# Fitting a helical minibinder to a face of β-strands

How do you cover exposed aromatic rings when charged groups lie scattered among them? Rings favor nonpolar company, while a charge that loses its water needs a polar partner. That is the problem posed by our target, a cytoplasmic protein from Spirochaetes bacterium DG_61, whose strands display W5, W43 and Y57 alongside D41, E45 and R84's counterparts in charge.

The target sequence, possibly a single domain: MDFMWNLEKISVESYSGYKFHESPRAFTFGGKRYIVEEIIDRWYEGGLRSDAPIINYFRVLADDEREYLIRYDTYHDEWTMVIRRPRPGLKPD

Our starting minibinder, 94 residues long: DYDYLFDFFEDLIRARSITAEEAEEAIRILKEAVSILKKKSSKEALPFFIILKIALAKILNEAQKDREKFKEFRSEIIKLYLEIEDEIEKIRKQ

Here is the predicted structure of the unmutated complex.
């Protein structure tokens, strides 16, 4: 299988208020909006070095019945999705 | 050969909990993967270093939830995480 993992920018709607900025409610990917029905799992990275950002991970179930892994970079205020895509340059039409 | 890393990442990400035995095996796999990736071109290695760091962060979070269960592996987990961070930073500065 000729796939690779990418981090791709997404738009995320979180609950308003400081405490819920890290609780995704919906996200937009590929021009489609998905509603988060369940946060199945979460973890974080960072805090081991003062200059490294804290990244929050959420494995979510969306309203299309599929699971997605999304992450929030608390320093850059940026949401990305961990996604597997075919390697660049394979099978152009 | 990187195909085993896709399966490993999927299994680890989907796990609800990780036993001490599973963590020890995961650390062994990650160490070998880092050793191999350091010998590859930066362009080929970077996506894999990123997914390895994500997987290792999950193991570290499990280790912090149950400090006694992972007591023997905790410093090794941290060391490997920081090593991967250093490799990613080296590549991004090129």

Every structure and every effect on binding that we discuss is predicted by computer, not measured. Mutations are always in the binder, and each mutant is compared with the baseline, the best design up to that point.

## Y2F/F9M

We begin in helix 1, where Y2 has no regular partner and F9 rests against the target's W5. The mutant underperforms in silico. Neither new residue holds a contact, and the binder's Q64 loses its hydrogen bond to the target's Y44. A flexible methionine may cover tryptophan less well than a ring, though the mutations are not tested separately.

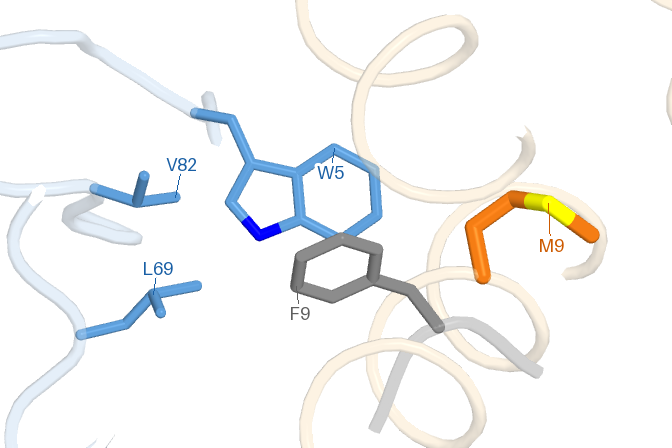
F9M near the target's W5, L69 and V82, with the old side chain gray, the new one orange and target residues blue. Throughout, dashed lines are the polar contacts of just the one model drawn; some don't hold up in repeat predictions, and the text doesn't count them.

## E10D

E10, the next residue along, also lies against the target's W5. Shortening it leaves predicted binding essentially unchanged. D10 keeps that contact and forms a salt bridge with the target's R84, so an added ion pair need not pay off.

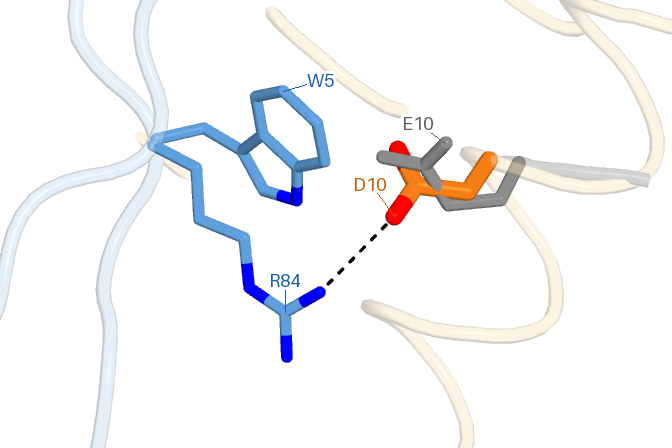
E10D with the target's W5 and R84.

## P47M/N61L/D86T

In helix 3, P47 touches the target's M4, while N61 meets W43 and Y44 and hydrogen-bonds to the Y44 backbone. In helix 4, D86 pairs with the target's R49. The combination is computed to be neutral. M47 spreads over the target's W5, N6 and L7, L61 keeps only W43, and T86 disengages. Extra packing may offset the lost polar bonds.

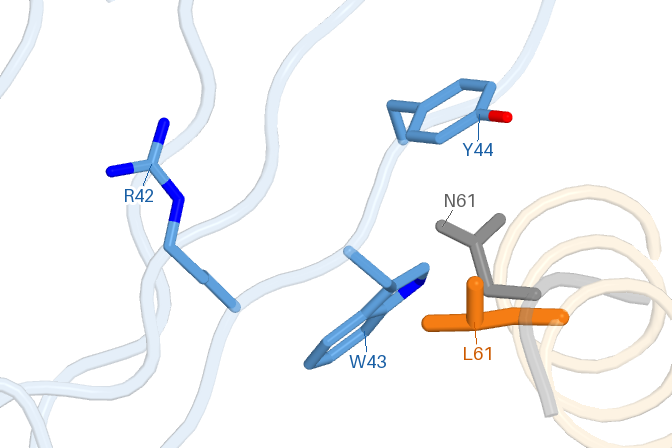
N61L with the target's R42, W43 and Y44.

## A57L

The binder's A57, in helix 3, sits against the target's E45. Leucine here is predicted to destabilize the complex severely. No reliable bound arrangement emerges; plausibly, the branched side chain has too little room.

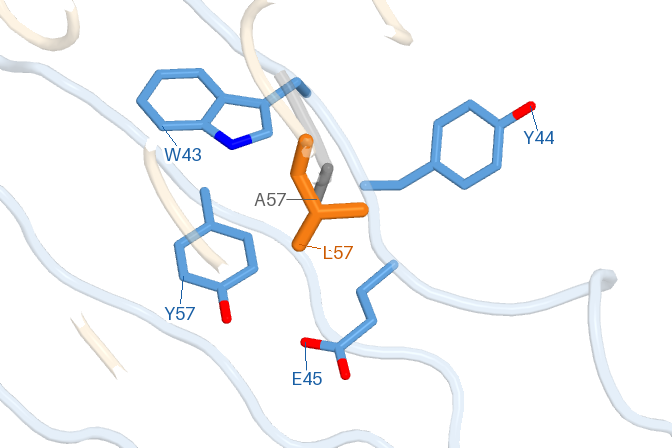
A57L with the target's W43, Y44, E45 and Y57.

## Y2T

Back in helix 1, Y2 has no lasting hold on the target. With threonine, the design performs about as well in silico. T2 is equally unengaged, which suggests the ring contributes little.

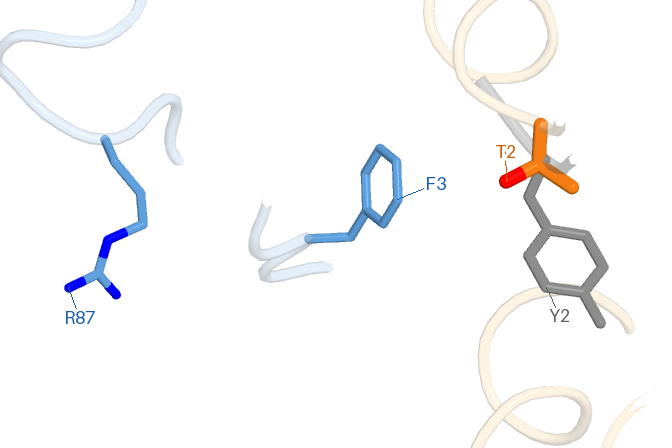
Y2T with the target's F3 and R87.

## F6L

F6, in helix 1, spans the target's F3, M4 and W5. Predicted binding barely moves with this mutation. L6 retains only W5, so a smaller nonpolar group apparently suffices.

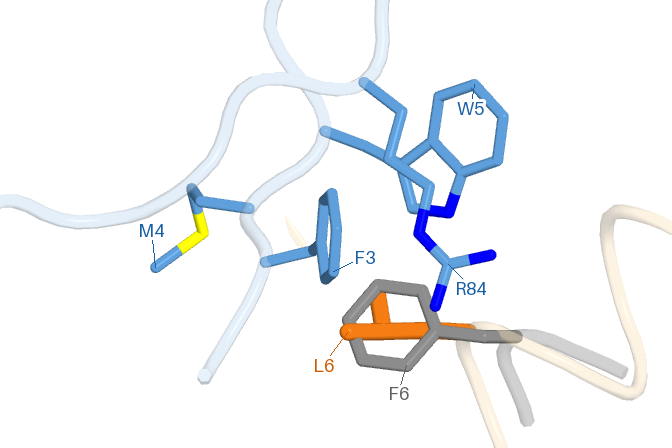
F6L with the target's F3, M4, W5 and R84.

## F9L/I50Y/Q64E

F9 contacts the target's W5; in helix 3, I50 contacts its L7 and Q64 hydrogen-bonds to its Y44. Changing all three is computed to be unfavorable. Y50 still reaches L7, but L9 and E64 both let go. Either loss could contribute.

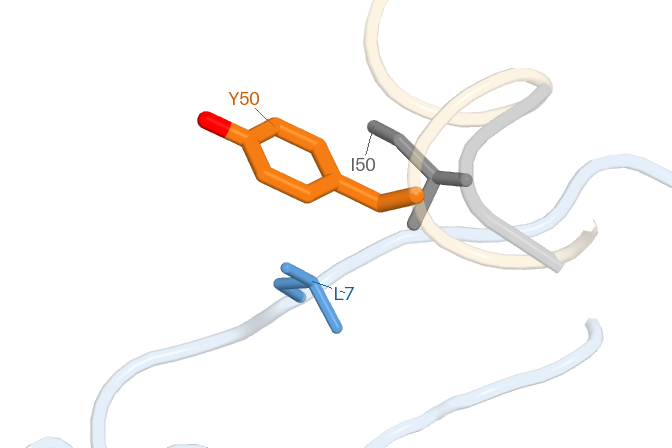
I50Y with the target's L7.

## F9Y/K53G/N61G

Besides F9 on the target's W5, this mutant alters K53, which pairs with its E45, and N61, which engages its W43 and Y44. The changes are predicted to diminish binding. Y9 stays on W5, but the glycines give up nearly all contact, and the binder's E85 loses the target's R49 and sits near the like-charged E45. Glycine may also loosen helix 3.

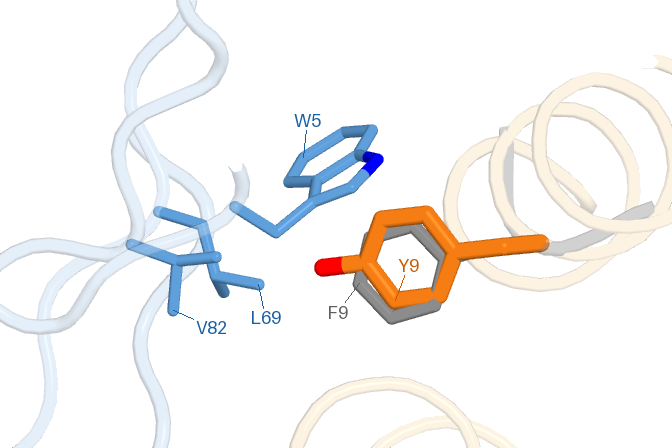
F9Y with the target's W5, L69 and V82.

## R14A/I78E

R14, in helix 1, forms a salt bridge with the target's E67, and I78, in helix 4, grazes its L48. The computed effect is negligible. E78 leans on L48, and the A14 backbone takes over from I13 in hydrogen-bonding to the target's R59. The E67 bridge looks dispensable, at least in this pairing.

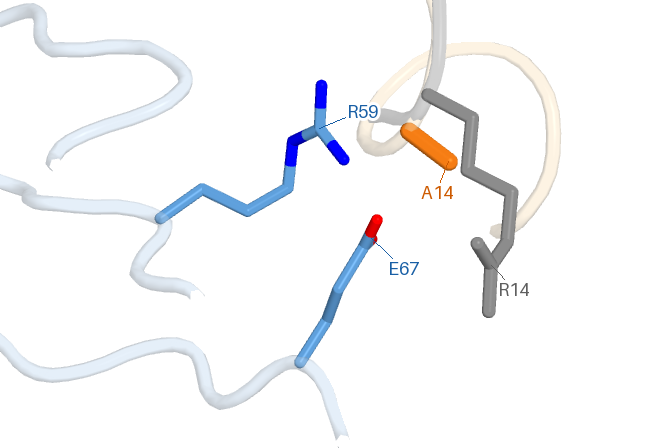
R14A with the target's R59 and E67.

## R16Y/L82F

R16, in a loop, brushes the target's I40, while L82, in helix 4, lies against its L48 and R49. This mutant is predicted to destabilize the complex. Y16 now packs against I40 and F82 keeps both partners, so the contacts do not explain the decline.

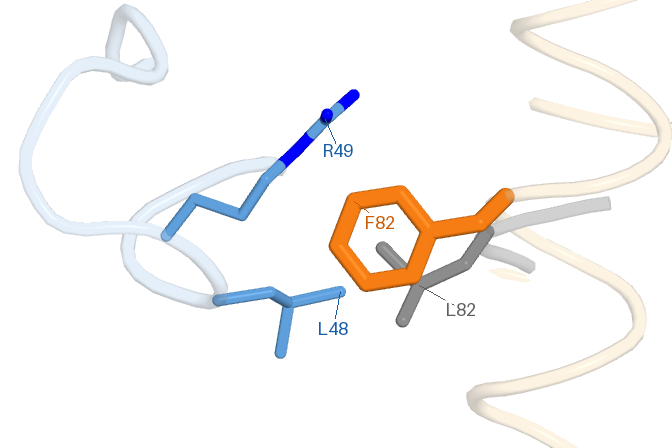
L82F with the target's L48 and R49.

## R14K/I51R

Again we alter R14, partner of the target's E67, together with I51 in helix 3, which touches the target's W5. The mutant underperforms drastically in silico. It has no dependable binding mode. Since position 14 tolerates alanine in another mutant, suspicion falls on forcing arginine's charge into a nonpolar contact.

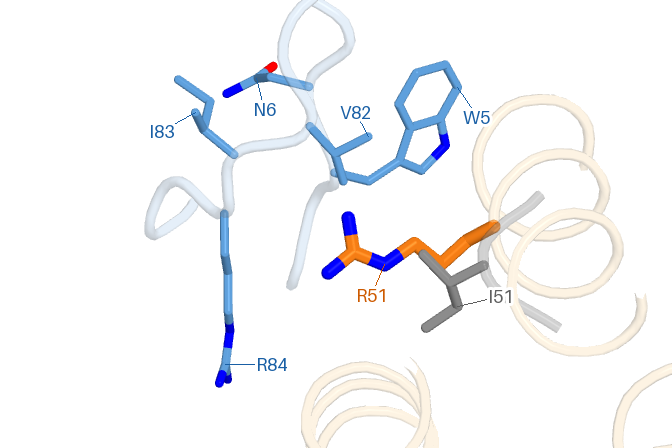
I51R with the target's W5, N6, V82, I83 and R84.

## K40M/A57S

K40 is a loop residue without a steady partner, and A57 abuts the target's E45. Together, the mutations are predicted to boost binding, and this becomes our baseline. M40 reaches the target's M1, and S57 stays against E45 while hydrogen-bonding to the target's W43. The binder's D7 also gains a salt bridge to the target's R84. Serine presumably fits where leucine cannot, but we cannot divide the credit between the mutations.

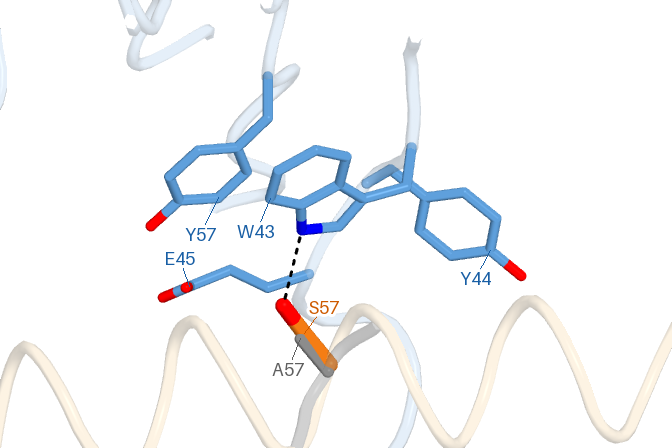
A57S with the target's W43, Y44, E45 and Y57.

## Y2T/E10D/E22S

In this baseline, Y2 touches the target's M1, and E10 contacts its W5 and pairs with its R84. E22, in helix 2, has no partner on the target. The mutant outperforms the baseline in silico, so we carry all three mutations forward. D10 keeps both contacts, T2 scarcely reaches M1, S22 remains unengaged, and S57 loses its hydrogen bond. None of this explains the gain. Y2T and E10D are each neutral in the starting design, so E22S or the new context may matter.

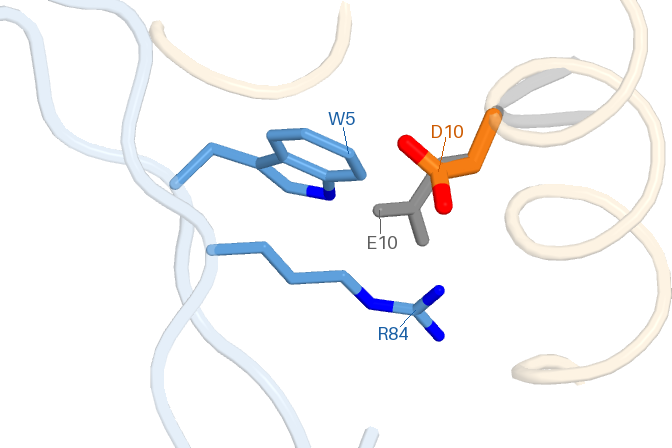
E10D with the target's W5 and R84.

## I54A

I54, in helix 3, is nestled against the target's W43, Y57 and V82. Trimming it is predicted to stabilize the complex, and the mutant takes over as baseline. A54 still touches Y57 and makes backbone hydrogen bonds with W43 and E45. The binder's F48 gains the target's M4, and I51 gains V82. Less bulk probably lets the helix settle closer to the strands.

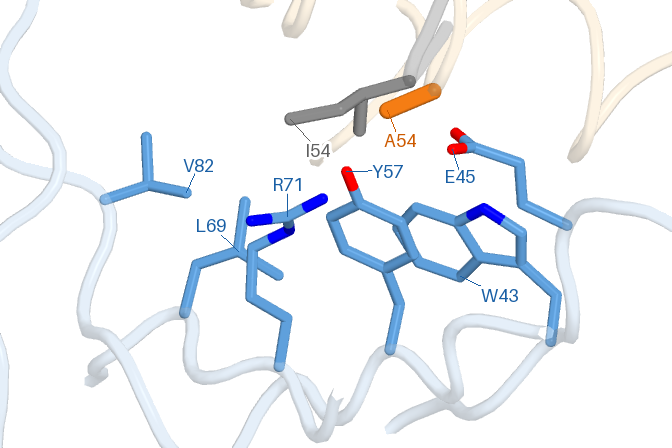
I54A with the target's W43, E45, Y57, L69, R71 and V82.

## D10E/I36F/A54Y

D10 engages the target's W5 and R84, I36 in helix 2 skims its M1, and A54 meets its W43, E45 and Y57. Enlarging all three is computed to be strongly unfavorable. No convincing complex results. Earlier baselines accommodate E10, and even isoleucine seems oversized at 54, so crowding by Y54 is the likeliest cause, though F36 may contribute.

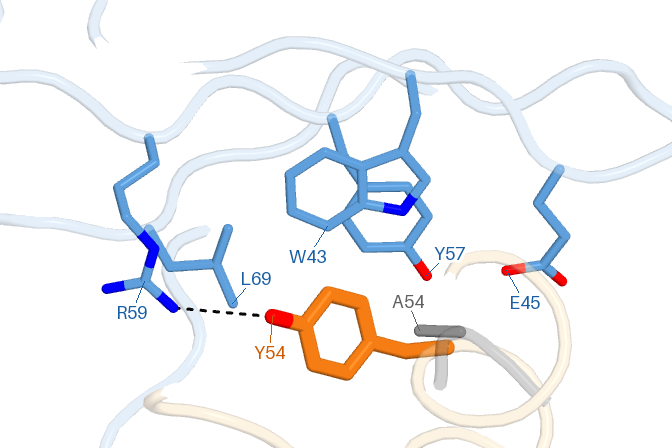
A54Y with the target's W43, E45, Y57, R59 and L69.

## I13V/Q64L

I13, in helix 1, bridges the target's W43 and L69, and Q64 hydrogen-bonds to its Y44. The pair of mutations is predicted to diminish binding sharply. V13 keeps W43 and adds a backbone hydrogen bond to the target's R59, but loses L69. L64 hardly reaches Y44, and the binder's Y81 slips off the target's E45. The Q64 bond also disappears in a neutral mutant, so poorer packing may be part of the cost.

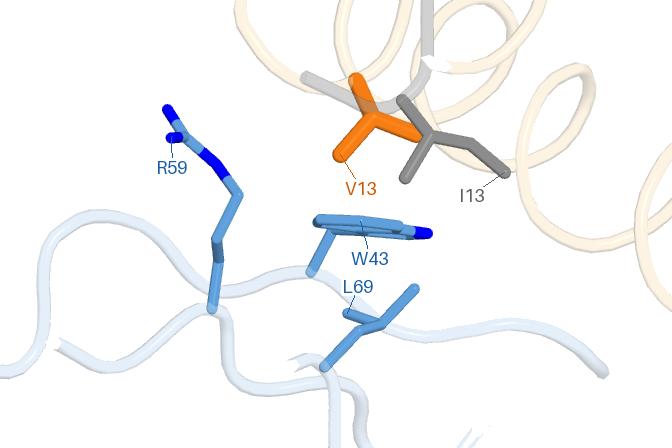
I13V with the target's W43, R59 and L69.

## What this target wants from a binder

The best design carries Y2T/E10D/E22S/K40M/I54A/A57S and far outperforms the starting design in silico.

Its sequence: DTDYLFDFFDDLIRARSITAESAEEAIRILKEAVSILKKMSSKEALPFFIILKAALSKILNEAQKDREKFKEFRSEIIKLYLEIEDEIEKIRKQ

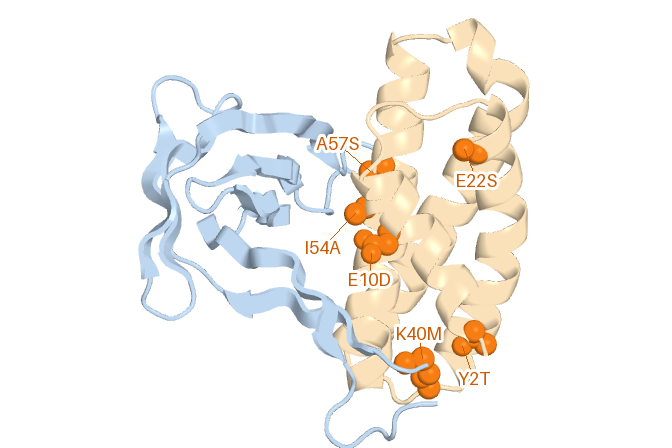
The whole final complex, with the target pale blue, the binder pale orange and side chains that differ from the start as orange spheres.

The predictions favor small side chains where helix 3 crosses the strands: alanine at binder position 54, the only gain isolated to one mutation, and serine or alanine at 57. Around them, they favor nonpolar cover, with F6, F48 and I51 on the target's W5, I13 on its W43 and L69, and M40 on its M1. F9 seems worth keeping, although it is never changed alone and holds no steady contact in the final model.

Polar partners complete the modelled interface, though their individual worth is less certain. The binder's K53 and K58 pair with the target's E45 and D41, D7 and D10 with its R84, and E85 and D86 with its R49, while N61 and Q64 hydrogen-bond to its Y44.

The predictions argue most clearly against bulk at binder positions 54 and 57. On the evidence of combined mutants, they also discourage a charge at 51, glycines in helix 3, and shortening I13 while making Q64 nonpolar.